# Side-chain variants of a minibinder against PTS cellobiose transporter subunit IIA

A binder that lies across the helices of another protein has to match an uneven surface while replacing the water around any polar groups it covers. On subunit IIA of the PTS cellobiose transporter from Actinomycetes, the site considered here placed aromatic and aliphatic side chains close to histidines and an acidic amino terminus.

Target sequence: MDEDYEVAFQLIATAGNAKSEAVLAIRAAREGDFDGASKLMDSAQAQILDAHKLQTGLIQQEALGNPVPINIILVHAQDHLTSAMLMNDLAGELIELHSRVAAAGVSA

Starting sequence of the 72-residue minibinder: SGEPDRAIDVLSRSIDVVRSLPSSPKINTILAAVEDLRADVAGGQFSEREARELNRAMAKLLARLEERRRNQ

This is the structural model for those sequences.
């Protein structure tokens, strides 16, 4: 595999999975399954952390004199990671809102 | 038509080759990423210039995937 693109593909795939898990977590919380929502969010946050470790690895390789060339796929992968981070932050807020509604005994 | 349409074609061909390879975590990562890229191109996220750069990068990937298939 061309190593120029391996990190970018890993970032895209990892960010996509984190986004999917965040959406599922919100849905679980809406249905009252807060344990399930919490487990999905833990998994999503672990994948965000893994993506950050990949980025840190690129920085370390550049400092050692082995920079990875910037390419359109890597640039797009960074957009995916940013989107996943935002989705996870918003999911956390939405889950908290659902939790407070459930605790207040409000039903629609 | 143009560069985004060509990118969808190259990405679709790459998906076909990847699906023909023995499954592994690395292959599955490539498949997921290429499928996401195709959806992003179809959704208008790449300009003509960006799609041209993507096409050049994907041509390299496709050639390596086809070589890998031949060497099995």
């Amino acid at each position: 595999m061309d190593e120029d693109y391996e990190v970018a593909f890993q970032l895209i795939a990892t960010a996509g999975n984190a986004k999917s898990e965040a959406v599922l977590a919100i849905r679980a919380a809406r249905e009252g399954d807060f344990d399930g929502a919490s487990k999905l969010m833990d998994s999503a946050q672990a994948q965000i952390l893994d993506a950050h470790k990949l980025q840190t690895g690129l920085i370390q390789q550049e400092a050692l004199g082995n920079p990875v060339p910037i390419n359109i796929i890597l640039v797009h992968a960074q957009d995916h990671l940013t989107s996943a981070m935002l989705m996870n932050d918003l999911a956390g807020e939405l889950i908290e809102l659902h939790s407070r509604v459930a605790a207040a005994g409000v039903s629609a | 038509s143009g560069e985004p349409d060509r990118a969808i074609d190259v990405l679709s061909r790459s998906i076909d080759v990847v699906r023909s390879l023995p499954s592994s975590p690395k292959i599955n990562t490539i498949l997921a990423a290429v499928e996401d890229l195709r959806a992003d191109v179809a959704g208008g996220q790449f300009s003509e210039r960006e799609a041209r750069e993507l096409n050049r990068a994907m041509a390299k990937l496709l050639a390596r995937l086809e070589e890998r298939r031949r060497n099995q």

All structures were predicted, and each effect reflects a computed assessment of the interface rather than a measurement. The binder met the target through helix 2, helix 3 and the loop between them. Each design was made from the best design so far and compared with it, and mutations were carried forward only where stated.

## The surface around target I72 and H76

The mutation D40Y, in binder helix 2, ranked lower than the starting design. The aspartate had formed hydrogen bonds with target H76 and H80, whereas the tyrosine variant could not be placed on the target with confidence. A compact carboxylate is a good partner for histidines, and a bulky phenol probably could not reproduce its geometry.

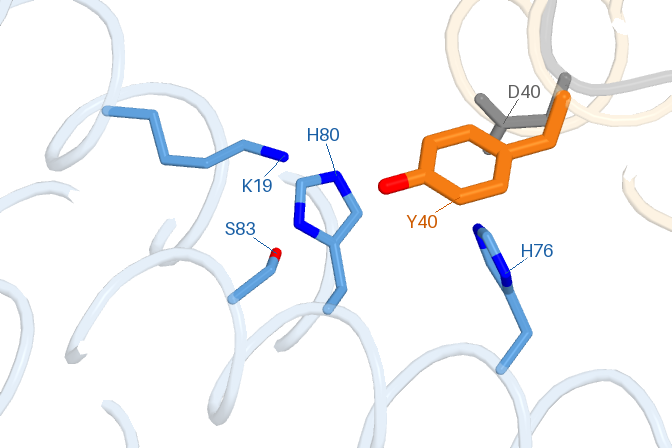
Binder mutation D40Y near target K19, H76, H80 and S83, with the old side chain in gray, the new one in orange and target residues in blue. These views use one predicted model apiece and draw its polar contacts as dashes; the description keeps to bonds found in a majority of the models.

F46N, in the binder's connecting loop, ranked far lower. The phenylalanine ring had rested against target I72 and H76, and no reliable binding arrangement was predicted without it. Asparagine is smaller and polar, which presumably made it a poor cover for this patch.

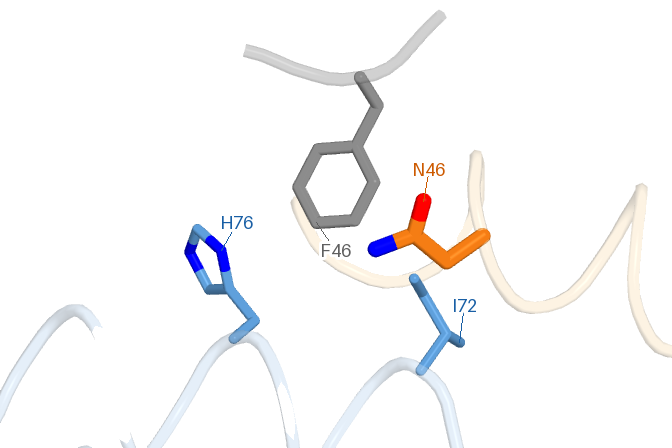
Binder mutation F46N beside target I72 and H76, with the variant laid onto the earlier design's pose.

The design carrying L54A in binder helix 3 also ranked far below the start. Leucine had lain against target I72 and I73, and the alanine variant's position was uncertain. Trimming the side chain to a methyl group likely removed hydrophobic contact that held helix 3 against these isoleucines.

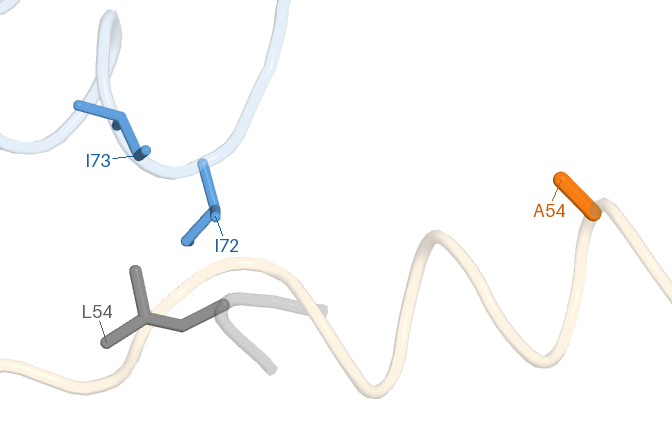
Binder mutation L54A beside target I72 and I73, with the variant superimposed on the earlier design's pose.

Together, A32F in binder helix 2 and F46H in the loop ranked far lower. Binder A32 had only grazed target A13, while F46 had covered target I72 and H76. The predicted complex was too uncertain to show new contacts. Histidine may have been too polar a substitute for phenylalanine, consistent with F46N, but the added bulk at position 32 could also have contributed.

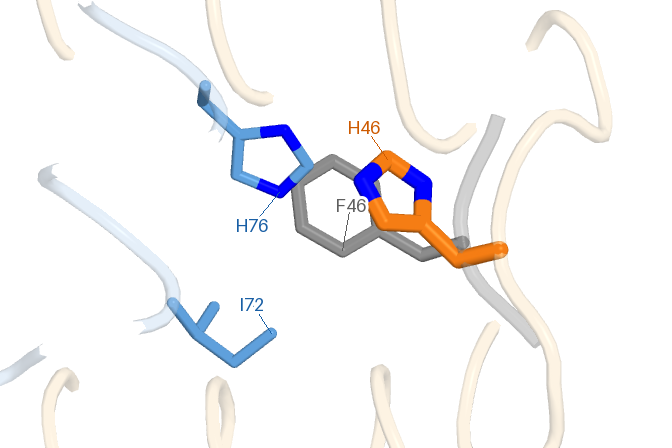
Binder mutation F46H with target I72 and H76.

## The target's amino terminus and the face around F9

R64M, in binder helix 3, ranked about level with the starting design and was not retained. Arginine had touched target M1 and D2. Methionine kept only the contact with M1, and binder T29 lost its contact with target F9. The positive charge at position 64 therefore appeared dispensable in this background.

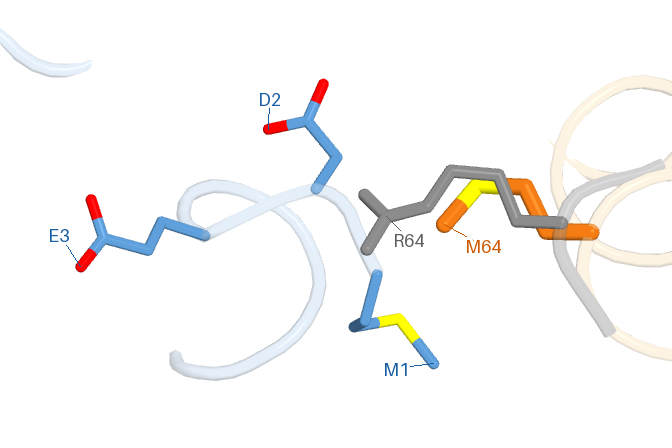
Binder mutation R64M near target M1, D2 and E3.

With L61V in binder helix 3, the design ranked far higher and became the best design so far. Leucine had contacted target M1 and F9, whereas valine sat against target Y5 and F9. Binder V34 also came into contact with F9, while binder T29 lost touch with that ring. The shorter, branched side chain may have let both helices settle more closely around the target's aromatic residues, despite valine's weaker preference for helices. V61 was carried forward.

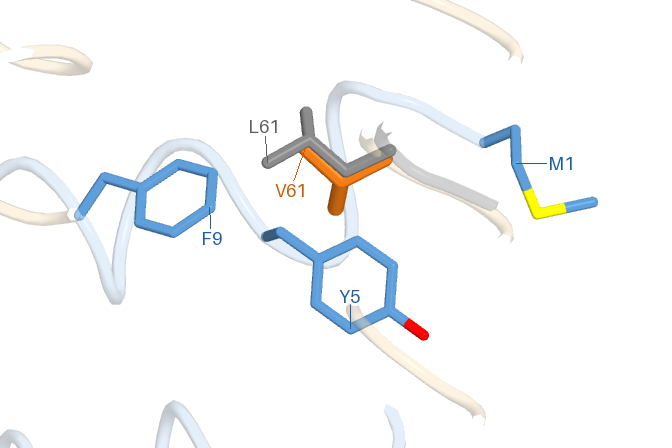
Binder mutation L61V among target M1, Y5 and F9.

Combining V34I in binder helix 2 with E53Y in helix 3 gave a design that ranked lower than the L61V design. Each position kept its target partner, F9 for residue 34 and I72 for residue 53. Elsewhere, binder I30 reached target F9, and binder D36 separated from target I12. The larger side chains may have shifted the fit without reaching new partners, although their effects could not be separated.

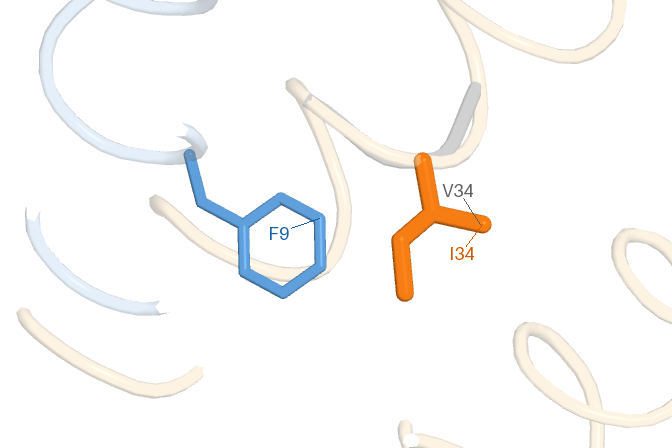
Binder mutation V34I next to target F9.

A33T, in binder helix 2, ranked far lower. Alanine had fitted against target F9 and I12, and threonine kept both contacts while adding a hydrogen bond to the F9 backbone. Again, binder I30 gained target F9 and binder D36 lost target I12. The new bond was evidently insufficient compensation, perhaps because a branched side chain crowded a point where the helices approached closely.

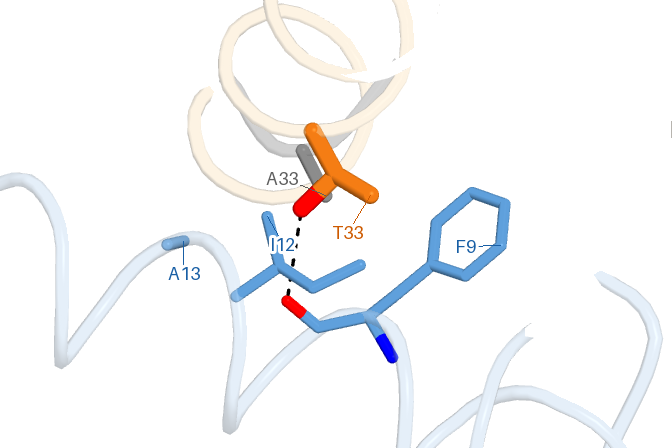
Binder mutation A33T facing target F9, I12 and A13.

A33L likewise ranked far below the best design so far. Alanine's fit against target F9 and I12 gave way to a complex that could not be modelled reliably. Since both polar threonine and nonpolar leucine were disfavored, limited space was the simplest explanation.

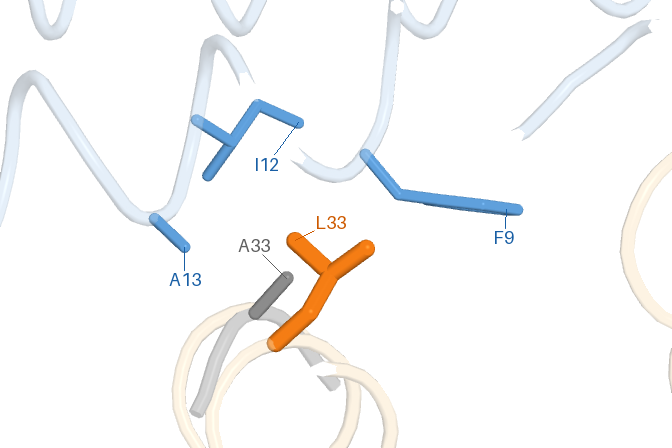
Binder mutation A33L facing target F9, I12 and A13.

Introducing M58L into binder helix 3 lowered the ranking. Methionine had made glancing contact with target F9 and I73, and leucine brushed only I73. Contacts between binder L37 and target I12, and between binder E50 and target I72, also disappeared. The flexible, unbranched methionine may have supported the arrangement of neighboring side chains while contributing little direct contact.

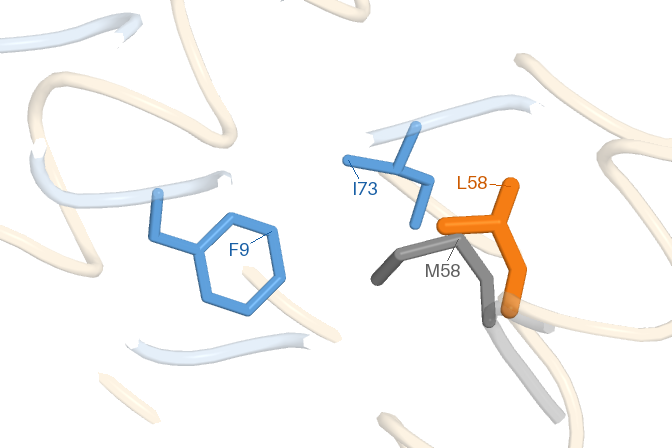
Binder mutation M58L near target F9 and I73.

## The target's histidines and the interface rim

D40H, in binder helix 2, ranked lower. Histidine remained against target H76 but lost the aspartate's hydrogen bonds to H76 and H80. Binder D36 took over hydrogen bonding to both and also lay against H80, without restoring the ranking. Taken with D40Y, this suggested that the target histidines were better served by a small, charged acceptor at position 40 than by a ring.

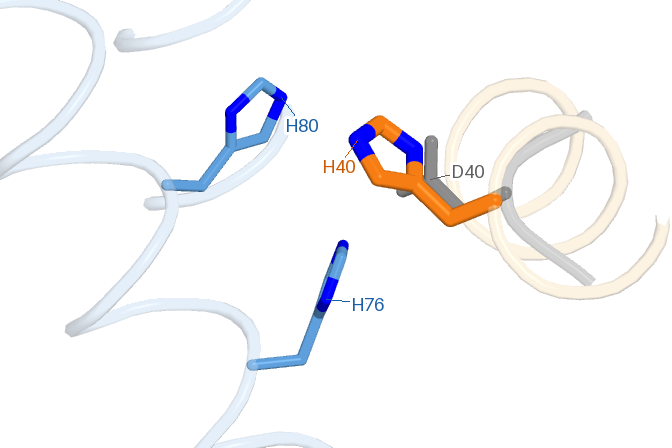
Binder mutation D40H opposite target H76 and H80.

The A57E mutation in binder helix 3 ranked higher and joined L61V in the best design so far. Alanine had touched target Y5 and I73. Glutamate preserved those contacts, extended to target N71 and formed a hydrogen bond with Y5, while binder I30 gained contact with target F9. Glutamate plausibly suited this mixed surface because its methylene groups could lie against nonpolar atoms while its carboxylate reached a polar partner.

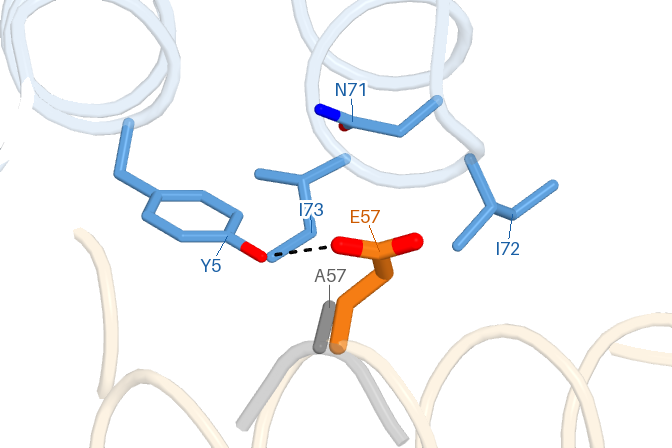
Binder mutation A57E with target Y5, N71, I72 and I73.

A design pairing D36F in binder helix 2 with R64Q in helix 3 ranked higher still, and both mutations were kept. Aspartate 36 had contacted only target I12, whereas phenylalanine spread across target I12, A13, G16, N17 and H80. Alanine and glycine leave a shallow stretch on a helix surface that an aromatic ring can cover.

In the preceding best design, binder R64 had formed a salt bridge with target D2 and leaned on target Y5. Glutamine instead touched target M1 and made hydrogen bonds to both the side chain and backbone of D2, while binder K60 gained contact with Y5. Either the broader packing or the rearranged polar contacts could have produced the gain, as neither mutation was examined alone.

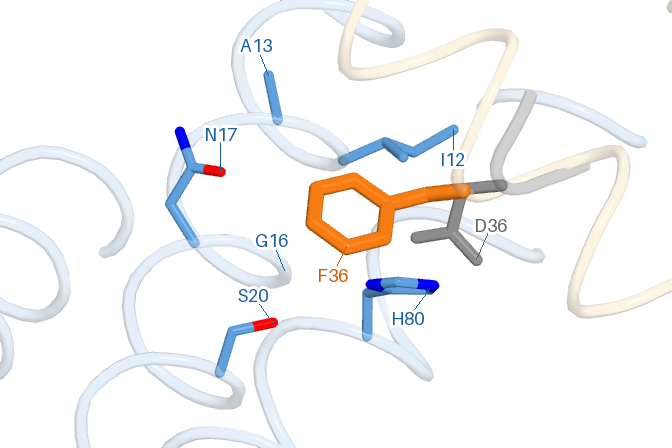
Binder mutation D36F with target I12, A13, G16, N17, S20 and H80.

## Binder helix 2 and the adjoining loop

L37P, in binder helix 2, ranked far lower than the best design so far. Leucine had bridged target I12 and H76, and the proline variant had no dependable placement. Proline lacks the backbone amide hydrogen needed within a helix, so it probably distorted helix 2 as well as removing the leucine's packing.

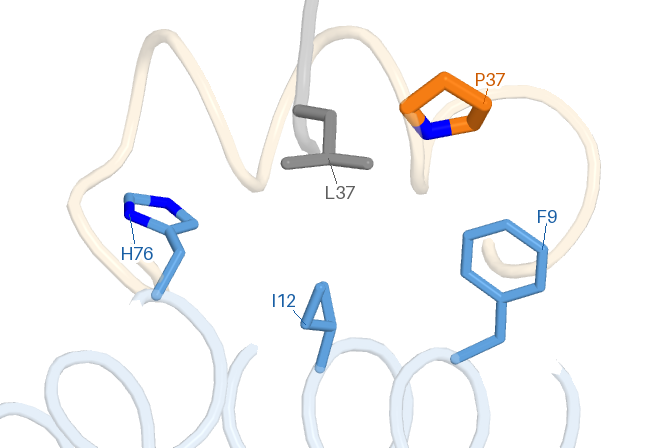
Binder mutation L37P near target F9, I12 and H76, with the variant laid onto the earlier design's pose.

A far lower ranking also followed F46D in the binder loop. With a carboxylate replacing the ring that had covered target I72 and H76, the prediction did not settle on a trustworthy complex. The result agreed with the asparagine and histidine variants in pointing to a need for a large nonpolar group. Proximity to target H76 did not by itself make aspartate suitable.

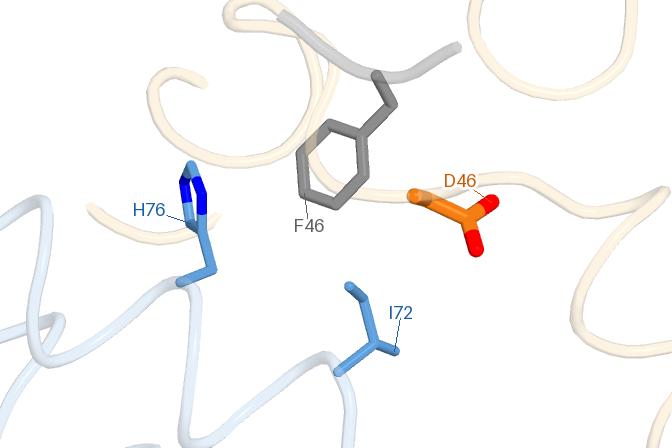
Binder mutation F46D beside target I72 and H76, with the variant superimposed on the earlier design's pose.

## Along binder helix 3

Q64I left the ranking essentially unchanged and was not carried forward. Isoleucine kept the contact with target M1 but gave up glutamine's hydrogen bonds to target D2, and binder F46 lost contact with target I72. As with R64M, position 64 tolerated a nonpolar replacement. This suggested that the bonds to D2 added little, and pointed indirectly to D36F as the likelier source of the earlier paired gain.

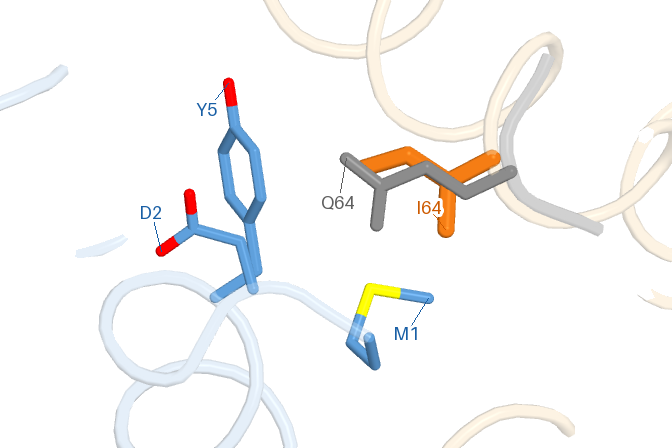
Binder mutation Q64I near target M1, D2 and Y5.

The E53D design ranked about the same as the best design so far, which was retained. Glutamate and aspartate both lay against target I72. Shortening this binder side chain preserved its charge and its partner, so the extra methylene group seemed to matter little.

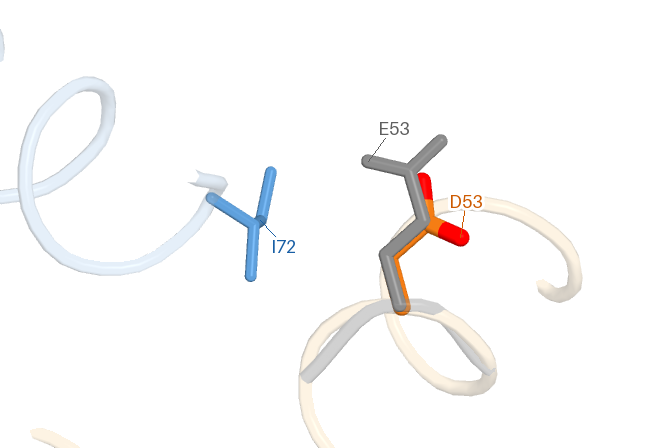
Binder mutation E53D next to target I72.

## The interface as a whole

The best design overall carried D36F, A57E, L61V and R64Q. It ranked far higher than the starting design, and its interface was predicted with confidence.

Final sequence: SGEPDRAIDVLSRSIDVVRSLPSSPKINTILAAVEFLRADVAGGQFSEREARELNREMAKVLAQLEERRRNQ

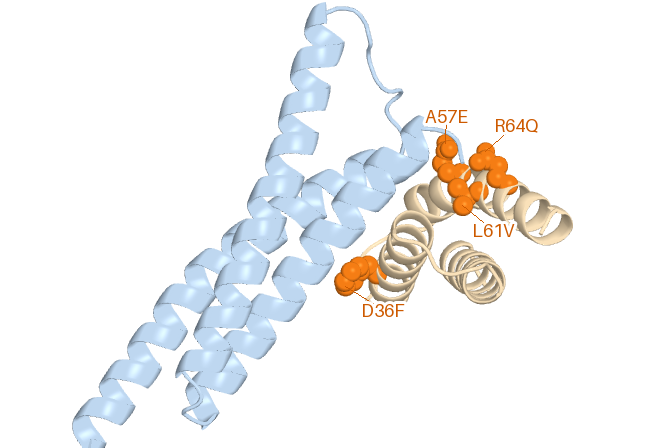
The whole final complex, with the target in pale blue, the binder in pale orange and side chains that differ from the start as orange spheres.

The predictions favored a closely fitted hydrophobic surface with polar groups at specific points. Binder F46 and L54 covered the region around target I72, where a nonpolar ring and a full-sized aliphatic side chain were preferred, and binder L37 spanned target I12 and H76. Around target F9, compact side chains were favored, notably alanine at binder position 33 and valine at 61, with flexible methionine nearby at 58. Added bulk was accommodated at position 36, where phenylalanine lay over target A13 and G16, although its contribution was not isolated.

The favored polar residues were binder D40, facing target H76 and H80, and binder E57, reaching target Y5. Position 64 accepted varied chemistry, and position 53 accepted either acidic residue. For predicted binding, the changes to avoid in the binder were enlargement of A33, polar replacement of F46, truncation of L54, leucine at 58, aromatic rings at 40 and proline at 37 within helix 2.